The target is a SnoaL-like domain-containing protein from Burkholderia pseudomallei.

Target sequence: MSNNMQTVRESYEAFHRRDLPGVLAALAPDVRWTHPDGMSPYGLGGTKHGHDEVIAFIRHVPTHIAEMRLAPDEFIESGERIVVLGTRRVTAVNGRSATLKFVHVWRFENGRAVTFEDHFDTAEMIRLITA

Starting binder sequence: DLEFAVRRIVYGDNPNASKEEIIEKLEKYADNEDVRELIRMLREAEDVDELLFALSPAEPGGGIFGRLRERLR

This is the structural model for those sequences.
Amino acid sequence: MSNNMQTVRESYEAFHRRDLPGVLAALAPDVRWTHPDGMSPYGLGGTKHGHDEVIAFIRHVPTHIAEMRLAPDEFIESGERIVVLGTRRVTAVNGRSATLKFVHVWRFENGRAVTFEDHFDTAEMIRLITA
Amino acid sequence: DLEFAVRRIVYGDNPNASKEEIIEKLEKYADNEDVRELIRMLREAEDVDELLFALSPAEPGGGIFGRLRERLR
Repeated sequence: MSNNMQTVRESYEAFHRRDLPGVLAALAPDVRWTHPDGMSPYGLGGTKHGHDEVIAFIRHVPTHIAEMRLAPDEFIESGERIVVLGTRRVTAVNGRSATLKFVHVWRFENGRAVTFEDHFDTAEMIRLITA
Repeated sequence: DLEFAVRRIVYGDNPNASKEEIIEKLEKYADNEDVRELIRMLREAEDVDELLFALSPAEPGGGIFGRLRERLR
């Protein structure tokens, strides 16, 4: 397992432990942290730059999402990129739950992610969180 | 709804709010025991963002953040 792959796996484990320093440890100080623009009306979209903006994004998540458990399934490494395919159990604050697919794209430089992208069906997520 | 109001104050109204700003807004609800405990946790926290992440995405069910994540075990 490459060092970058180990870092990606440790980041998911930190997320599940609610370990904020562990989540940030995978990210370069100047990371570009991107979620689909379709989530922007809910404060959960667009590109965040650096740790402080990532922290603010993370703080906002529980406004809409009461719980999220990620189940990464496939890890595909090609050069400096790692693509993760999986599902996540999402429970909205309204109490509704669904299992949704995700794709994460990580790109590394010097052992830390300089970009992170979360790709998913925004229509499905919006229906879940706005019911 | 108290749960909704507290969640908006802590996570939603201003994701860059300082712990002092959050505490000030929570004082309106300080007749509730869970809110008083949340205020205490915020006052004692060395890093508010670590605390708020620890209290966030939780098991479904338990009200006021799963009784403040069972008082952070």

All structures and effects on binding are computed by a prediction model, and none is measured.

## Design 1

The p.Tyr11Asn/p.Ala58Leu design is expected to be a weaker binder than the starting sequence, which remains the parent. In binder helix 1, the shorter Asn11 keeps tyrosine's contact with target Pro62 but not with Arg59. Loop residue 58 trades a backbone hydrogen bond to target Ala66 for packing against His16 and Arg18. Binder Ala17 also loses its bond to target Arg59, so a looser hold on that arginine may contribute.

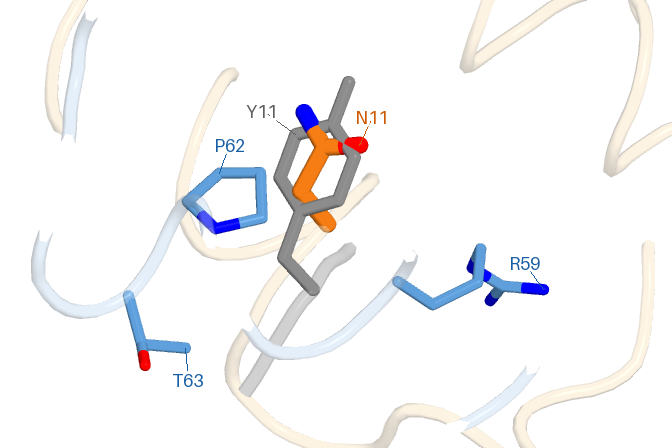
The p.Tyr11Asn site with target Arg59, Pro62 and Thr63, showing the old side chain in gray, the new in orange and target residues in blue. Only one of the repeated predictions is pictured each time, with dashes for its possible hydrogen bonds; some don't hold up in repeat predictions, and the text doesn't count them.

## Design 2

By the score, p.Gly12His/p.Ala58Met is inferior to the parent sequence and is dropped. Binder His12 rests against target Thr63, which glycine only grazes, and Met58 extends backbone bonding from target Ala66 to Glu67 and Met68. Binder Arg7 loses target Val93, but the contacts, mostly gains, do not readily explain the decline.

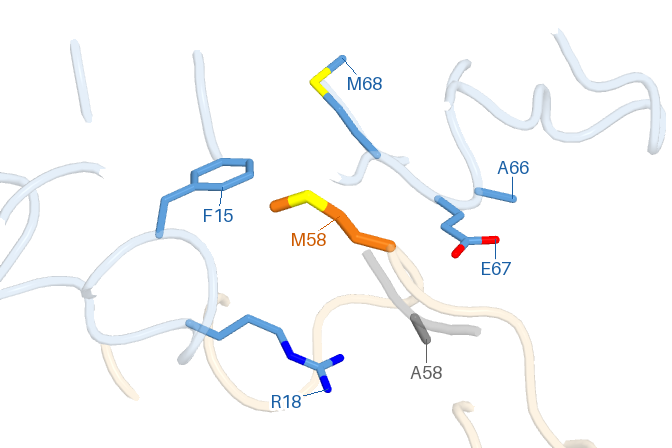
The p.Ala58Met site with target Ala66, Glu67 and Met68.

## Design 3

With p.Pro15Asp/p.Val48Asn, binding is less likely by the model, and the parent sequence stands. Binder residue 15 keeps its backbone hydrogen bond to target Arg59, and residue 48 still hardly reaches that arginine. The contacts leave this result unexplained.

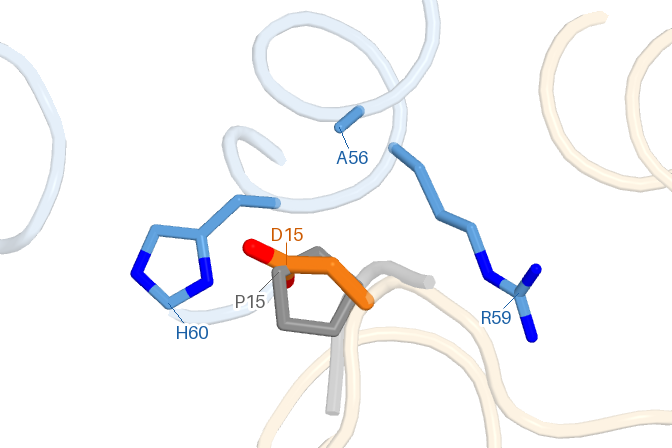
The p.Pro15Asp site with target Ala56, Arg59 and His60.

## Design 4

The p.Val48Ile/p.Pro60Ala design is comparable to the parent sequence by the score and is not adopted. Binder residue 48 stays peripheral, while Ala60 gives up proline's packing against target Glu67 and Thr91. That packing therefore appears dispensable.

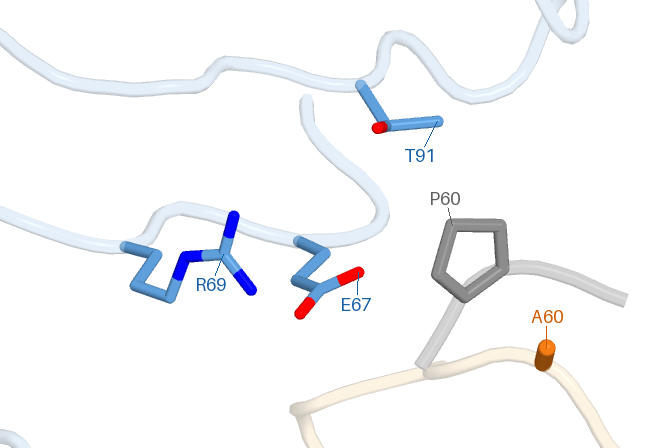
The p.Pro60Ala site with target Glu67, Arg69 and Thr91.

## Design 5

By the model, p.Arg7Asn/p.Pro60Arg is about as likely to bind as the parent sequence, which is retained. Binder residue 7 exchanges contact with target Val93 for a hydrogen bond to the Pro62 backbone. Binder Arg60 only brushes target Thr91 and forms no salt bridge with Glu67, again suggesting that position 60 contributes little.

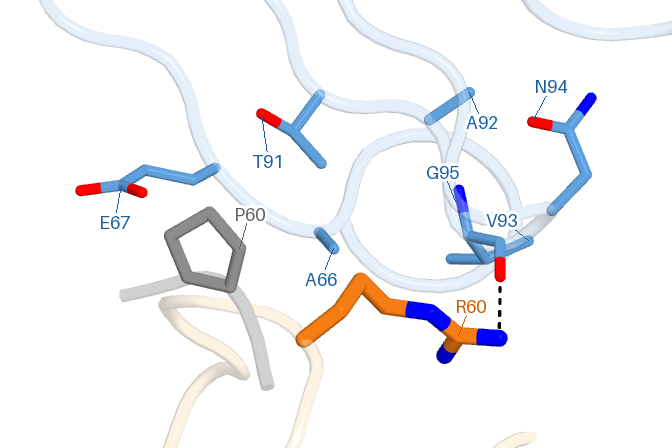
The p.Pro60Arg site with target Glu67, Thr91 and nearby residues.

## Design 6

The p.Asp49Trp/p.Pro57Arg design is expected to be a much weaker binder and is discarded. In the parent sequence, Asp49 of helix 4 lies against target Ile55 and forms a salt bridge with Arg59, while binder Pro57 meets target Glu67. The variant cannot be placed reliably. Replacing the charged partner of Arg59 with a bulky, neutral ring is a plausible cause, although Arg57 may share responsibility.

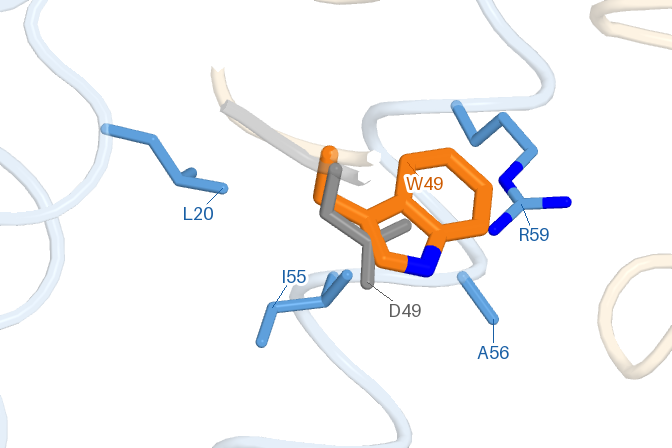
The p.Asp49Trp variant laid onto the parent pose, with target Leu20, Ile55, Ala56 and Arg59.

## Design 7

The p.Ser56Thr/p.Pro57Ile design is superior by the score and becomes the parent sequence. Where binder Ser56 only skims target Arg18 and Pro62, Thr56 hydrogen-bonds to the first and packs against the second. Binder residue 57 shifts from target Glu67 to Arg18, and binder Glu50 gains target Leu20. Threonine offers both a hydroxyl and a methyl group, and isoleucine can cover arginine's aliphatic stem. Either could account for the gain.

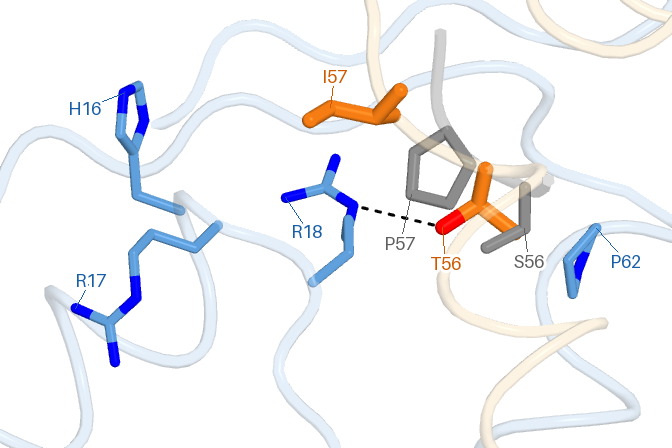
The p.Ser56Thr/p.Pro57Ile sites with target Arg18 and Pro62, the old binder laid onto the new pose.

## Design 8

Introducing p.Phe53Glu/p.Ile57Gln makes binding far less likely by the model, and neither substitution is kept. Binder Phe53 ordinarily sits among target Phe15, Arg18, Asp19, Leu20, Val23 and Ile58, with binder Ile57 against target Arg18. No dependable pose emerges for the variant. Burying a carboxylate in this largely hydrophobic pocket is probably costly.

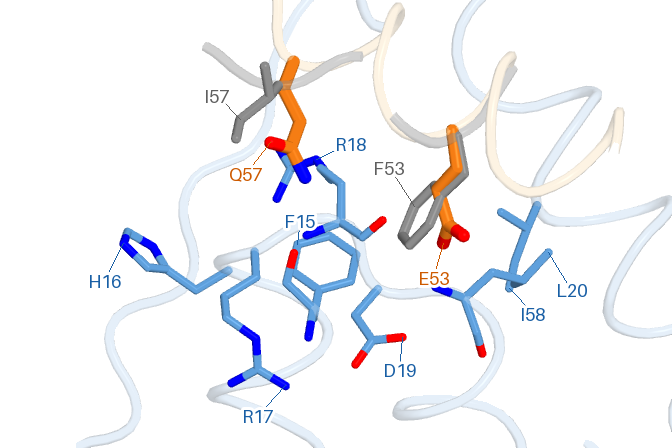
The p.Phe53Glu/p.Ile57Gln variant laid onto the parent pose, with target Phe15, Arg18, Leu20 and Ile58.

## Design 9

The p.Asp49Tyr/p.Glu59Lys design is far inferior by the score and is set aside. The parent sequence pairs binder Asp49 with target Arg59, and binder Glu59 with target Arg69. Removing both acids, and putting a positive charge in place of one, may explain why the variant has no well-defined placement.

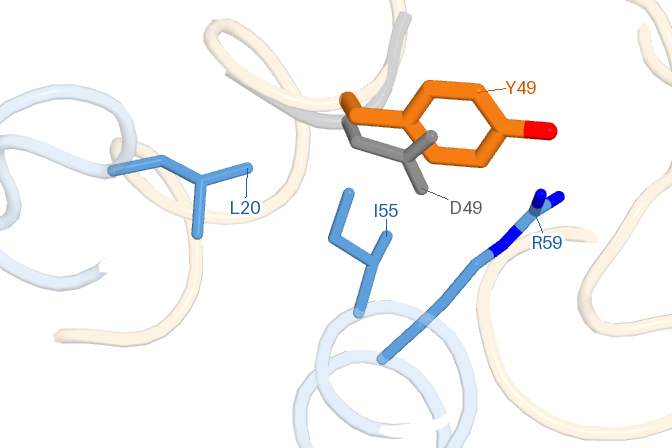
The p.Asp49Tyr site with target Leu20, Ile55 and Arg59.

## Design 10

With p.Val48Thr/p.Glu59Tyr, a much weaker binder is expected, so the parent sequence stays. Binder residue 48 loses a marginal contact, and Tyr59 gives up the salt bridge to target Arg69 for a glancing touch on Glu67. Target Arg18 also loses its hydrogen bond from binder Thr56 and now lies near the binder's own Arg69. Poorer charge matching is a likely contributor.

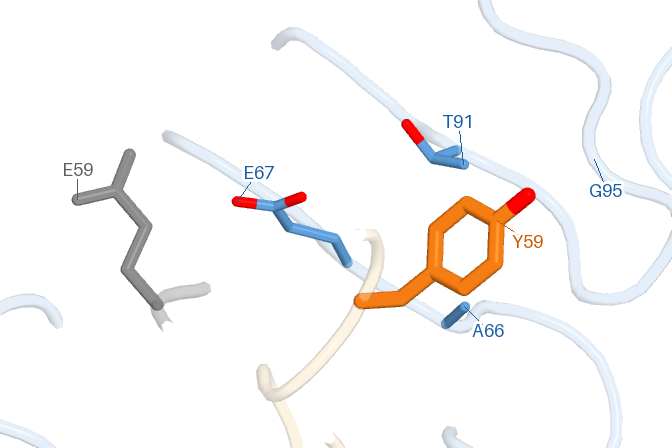
The p.Glu59Tyr site with target Ala66, Glu67 and Thr91, the old binder laid onto the new pose.

## Design 11

By the model, p.Arg7Gln/p.Pro15Ile is far less likely to bind and is not retained. Binder Gln7 still bonds to the target Pro62 backbone but lacks arginine's packing against Pro62 and Val93. Target Arg59 loses its bonds to the backbones of binder residues 15 and 17, along with its contact with binder Tyr11. The loop around that arginine may be displaced, though neither substitution is tested alone.

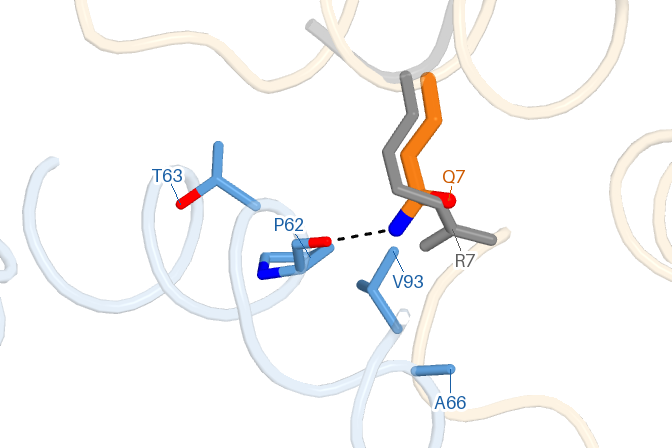
The p.Arg7Gln site with target Pro62, Thr63, Ala66 and Val93.

## Design 12

The p.Phe53His/p.Ala54Asn design is markedly inferior by the score, leaving the parent sequence in place. The model finds no convincing arrangement for the complex. Binder Ala54 scarcely meets target Arg18 in the parent, so suspicion falls mainly on His53, whose smaller, more polar ring may suit the hydrophobic pocket poorly.

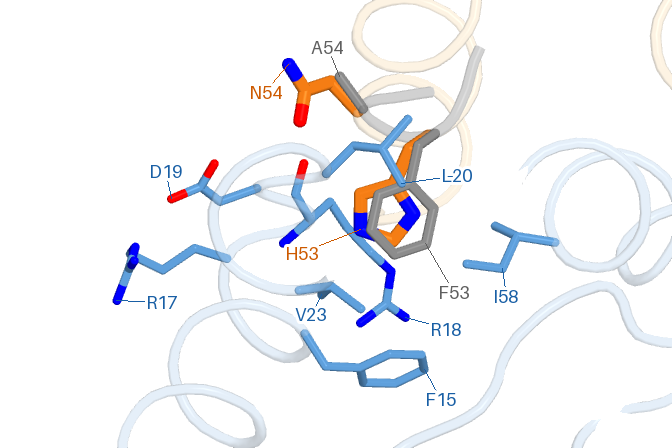
The p.Phe53His/p.Ala54Asn variant laid onto the parent pose, with target Phe15, Arg18, Leu20 and Val23.

## Design 13

The p.Phe53Trp/p.Thr56Leu design is expected to be a far weaker binder and is dropped. Its pose is uncertain. Tryptophan may be too large for the pocket that holds binder Phe53, and leucine lacks the hydroxyl with which binder Thr56 bonds to target Arg18.

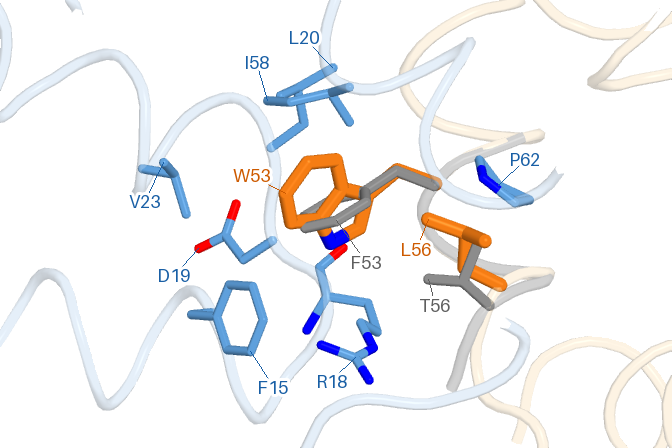
The p.Phe53Trp/p.Thr56Leu sites with target Phe15, Arg18, Leu20 and Pro62.

## Design 14

The p.Arg8Phe/p.Ala58Pro design is more likely to bind, by the model, and both substitutions pass into the parent sequence. Binder Pro58 keeps alanine's contact with target Glu67 and adds Arg69, and its ring may also stiffen the loop. Binder Arg8 only grazes target Thr63, and Phe8 makes no consistent target contact. The contacts point to proline as the source of the gain, but an indirect effect of Phe8 cannot be excluded.

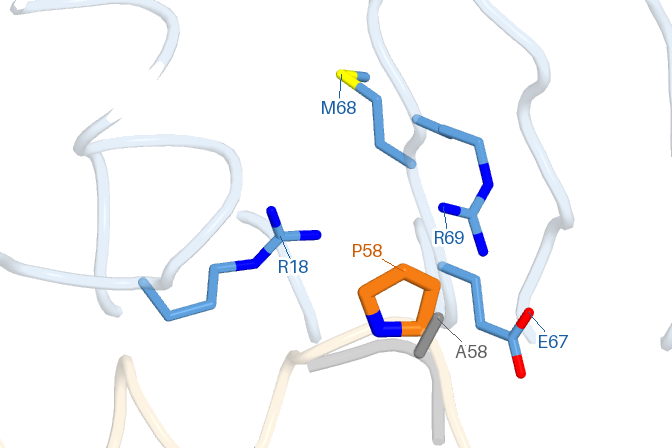
The p.Ala58Pro site with target Arg18, Glu67, Met68 and Arg69.

## Design 15

By the score, p.Glu50Asp/p.Pro58Ser is greatly inferior and is not carried forward. The shorter binder Asp50 reaches target Pro21 but no longer Leu20, and binder Ser58 loses proline's packing against target Glu67 and Arg69. Hydrogen bonds from binder Thr56 to target Arg18 and from binder Tyr11 to target Thr63 also disappear, suggesting a disturbance beyond the substituted sites.

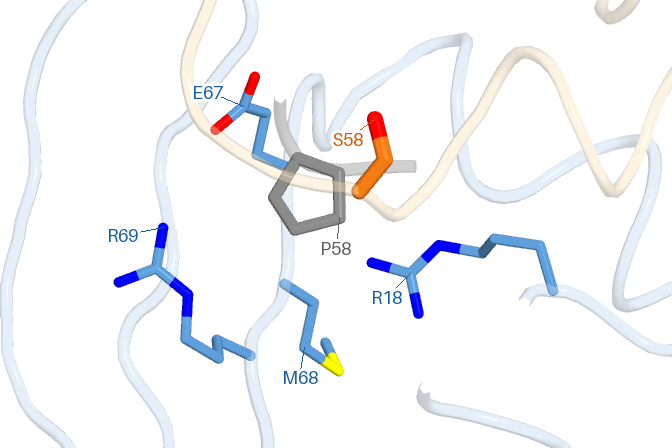
The p.Pro58Ser site with target Arg18, Glu67, Met68 and Arg69.

## Design 16

With p.Glu50Val/p.Phe53Glu, binding is much less likely by the model, and the parent sequence holds. Binder Glu50 normally lies against target Leu20 and Pro21, beside the pocket for binder Phe53. As in design 8, the variant cannot be positioned with confidence, and the shared Glu53 supports the inference that the pocket disfavors an acid.

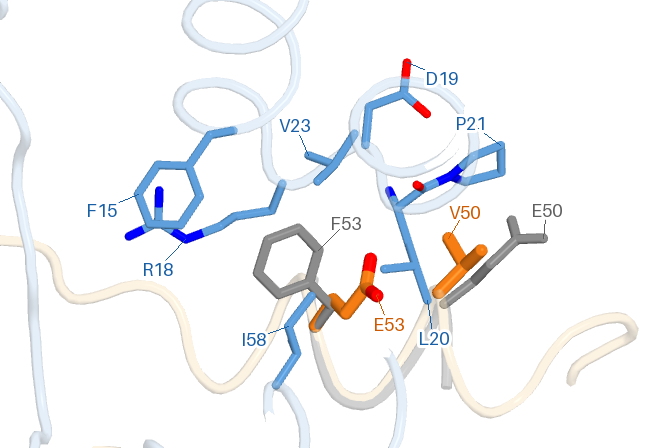
The p.Glu50Val/p.Phe53Glu variant laid onto the parent pose, with target Phe15, Leu20, Pro21 and Val23.

## Design 17

The p.Arg7Asp/p.Phe53Ile design is expected to be a much weaker binder and is discarded. No reliable complex is predicted. Isoleucine is hydrophobic, but its branched chain may not fill the pocket as a flat ring does. Asp7 also shortens and reverses the charge of the binder side chain that meets target Pro62 and Val93, so the cause remains ambiguous.

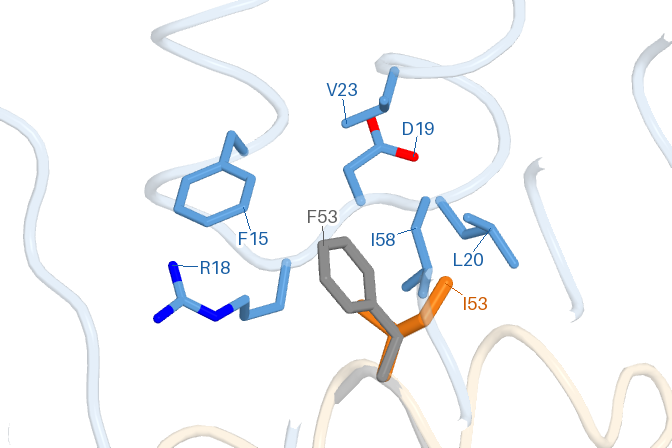
The p.Phe53Ile variant laid onto the parent pose, with target Phe15, Leu20, Val23 and Ile58.

## Final design and target preferences

Design 14 is the best overall, carrying p.Arg8Phe/p.Ser56Thr/p.Pro57Ile/p.Ala58Pro. It is far superior to the starting sequence by the score, and its interface is predicted with confidence.

Final binder sequence: DLEFAVRFIVYGDNPNASKEEIIEKLEKYADNEDVRELIRMLREAEDVDELLFALTIPEPGGGIFGRLRERLR

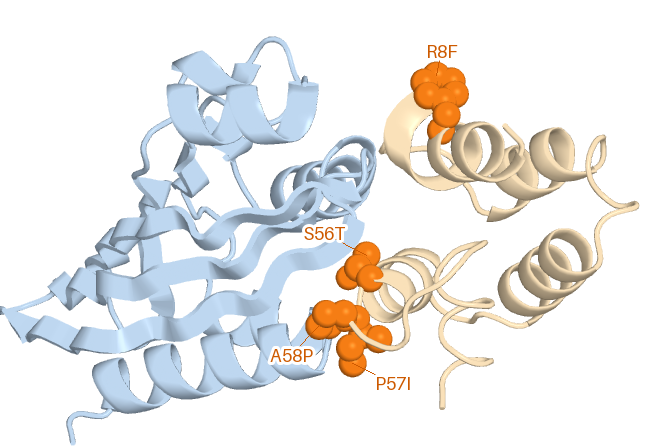
The final complex, with the target in pale blue, the binder in pale orange and side chains that differ from the start as orange spheres.

Because every design changes two positions, preferences for single residues are inferred. The predictions favor phenylalanine at binder position 53, in the pocket lined by target Phe15, Leu20, Val23 and Ile58. They also favor partners for the target's arginines. Target Arg59 takes an acid at binder position 49, packing from Tyr11 and Leu52, and backbone bonds from Pro15 and Ala17. Target Arg18 suits a small hydroxyl-bearing residue and an aliphatic one, binder Thr56 and Ile57. Near target Glu67 and Arg69, the preferred binder residues are Pro58 and an acidic Glu59. The long side chains of binder Arg7 and Glu50 extend the interface, while position 60 appears tolerant.

The predictions argue against acidic, polar, branched or larger residues at binder position 53, against removing the acids at 49 and 59, and against changes that disturb the hydrogen bonds to target Arg18 and Arg59.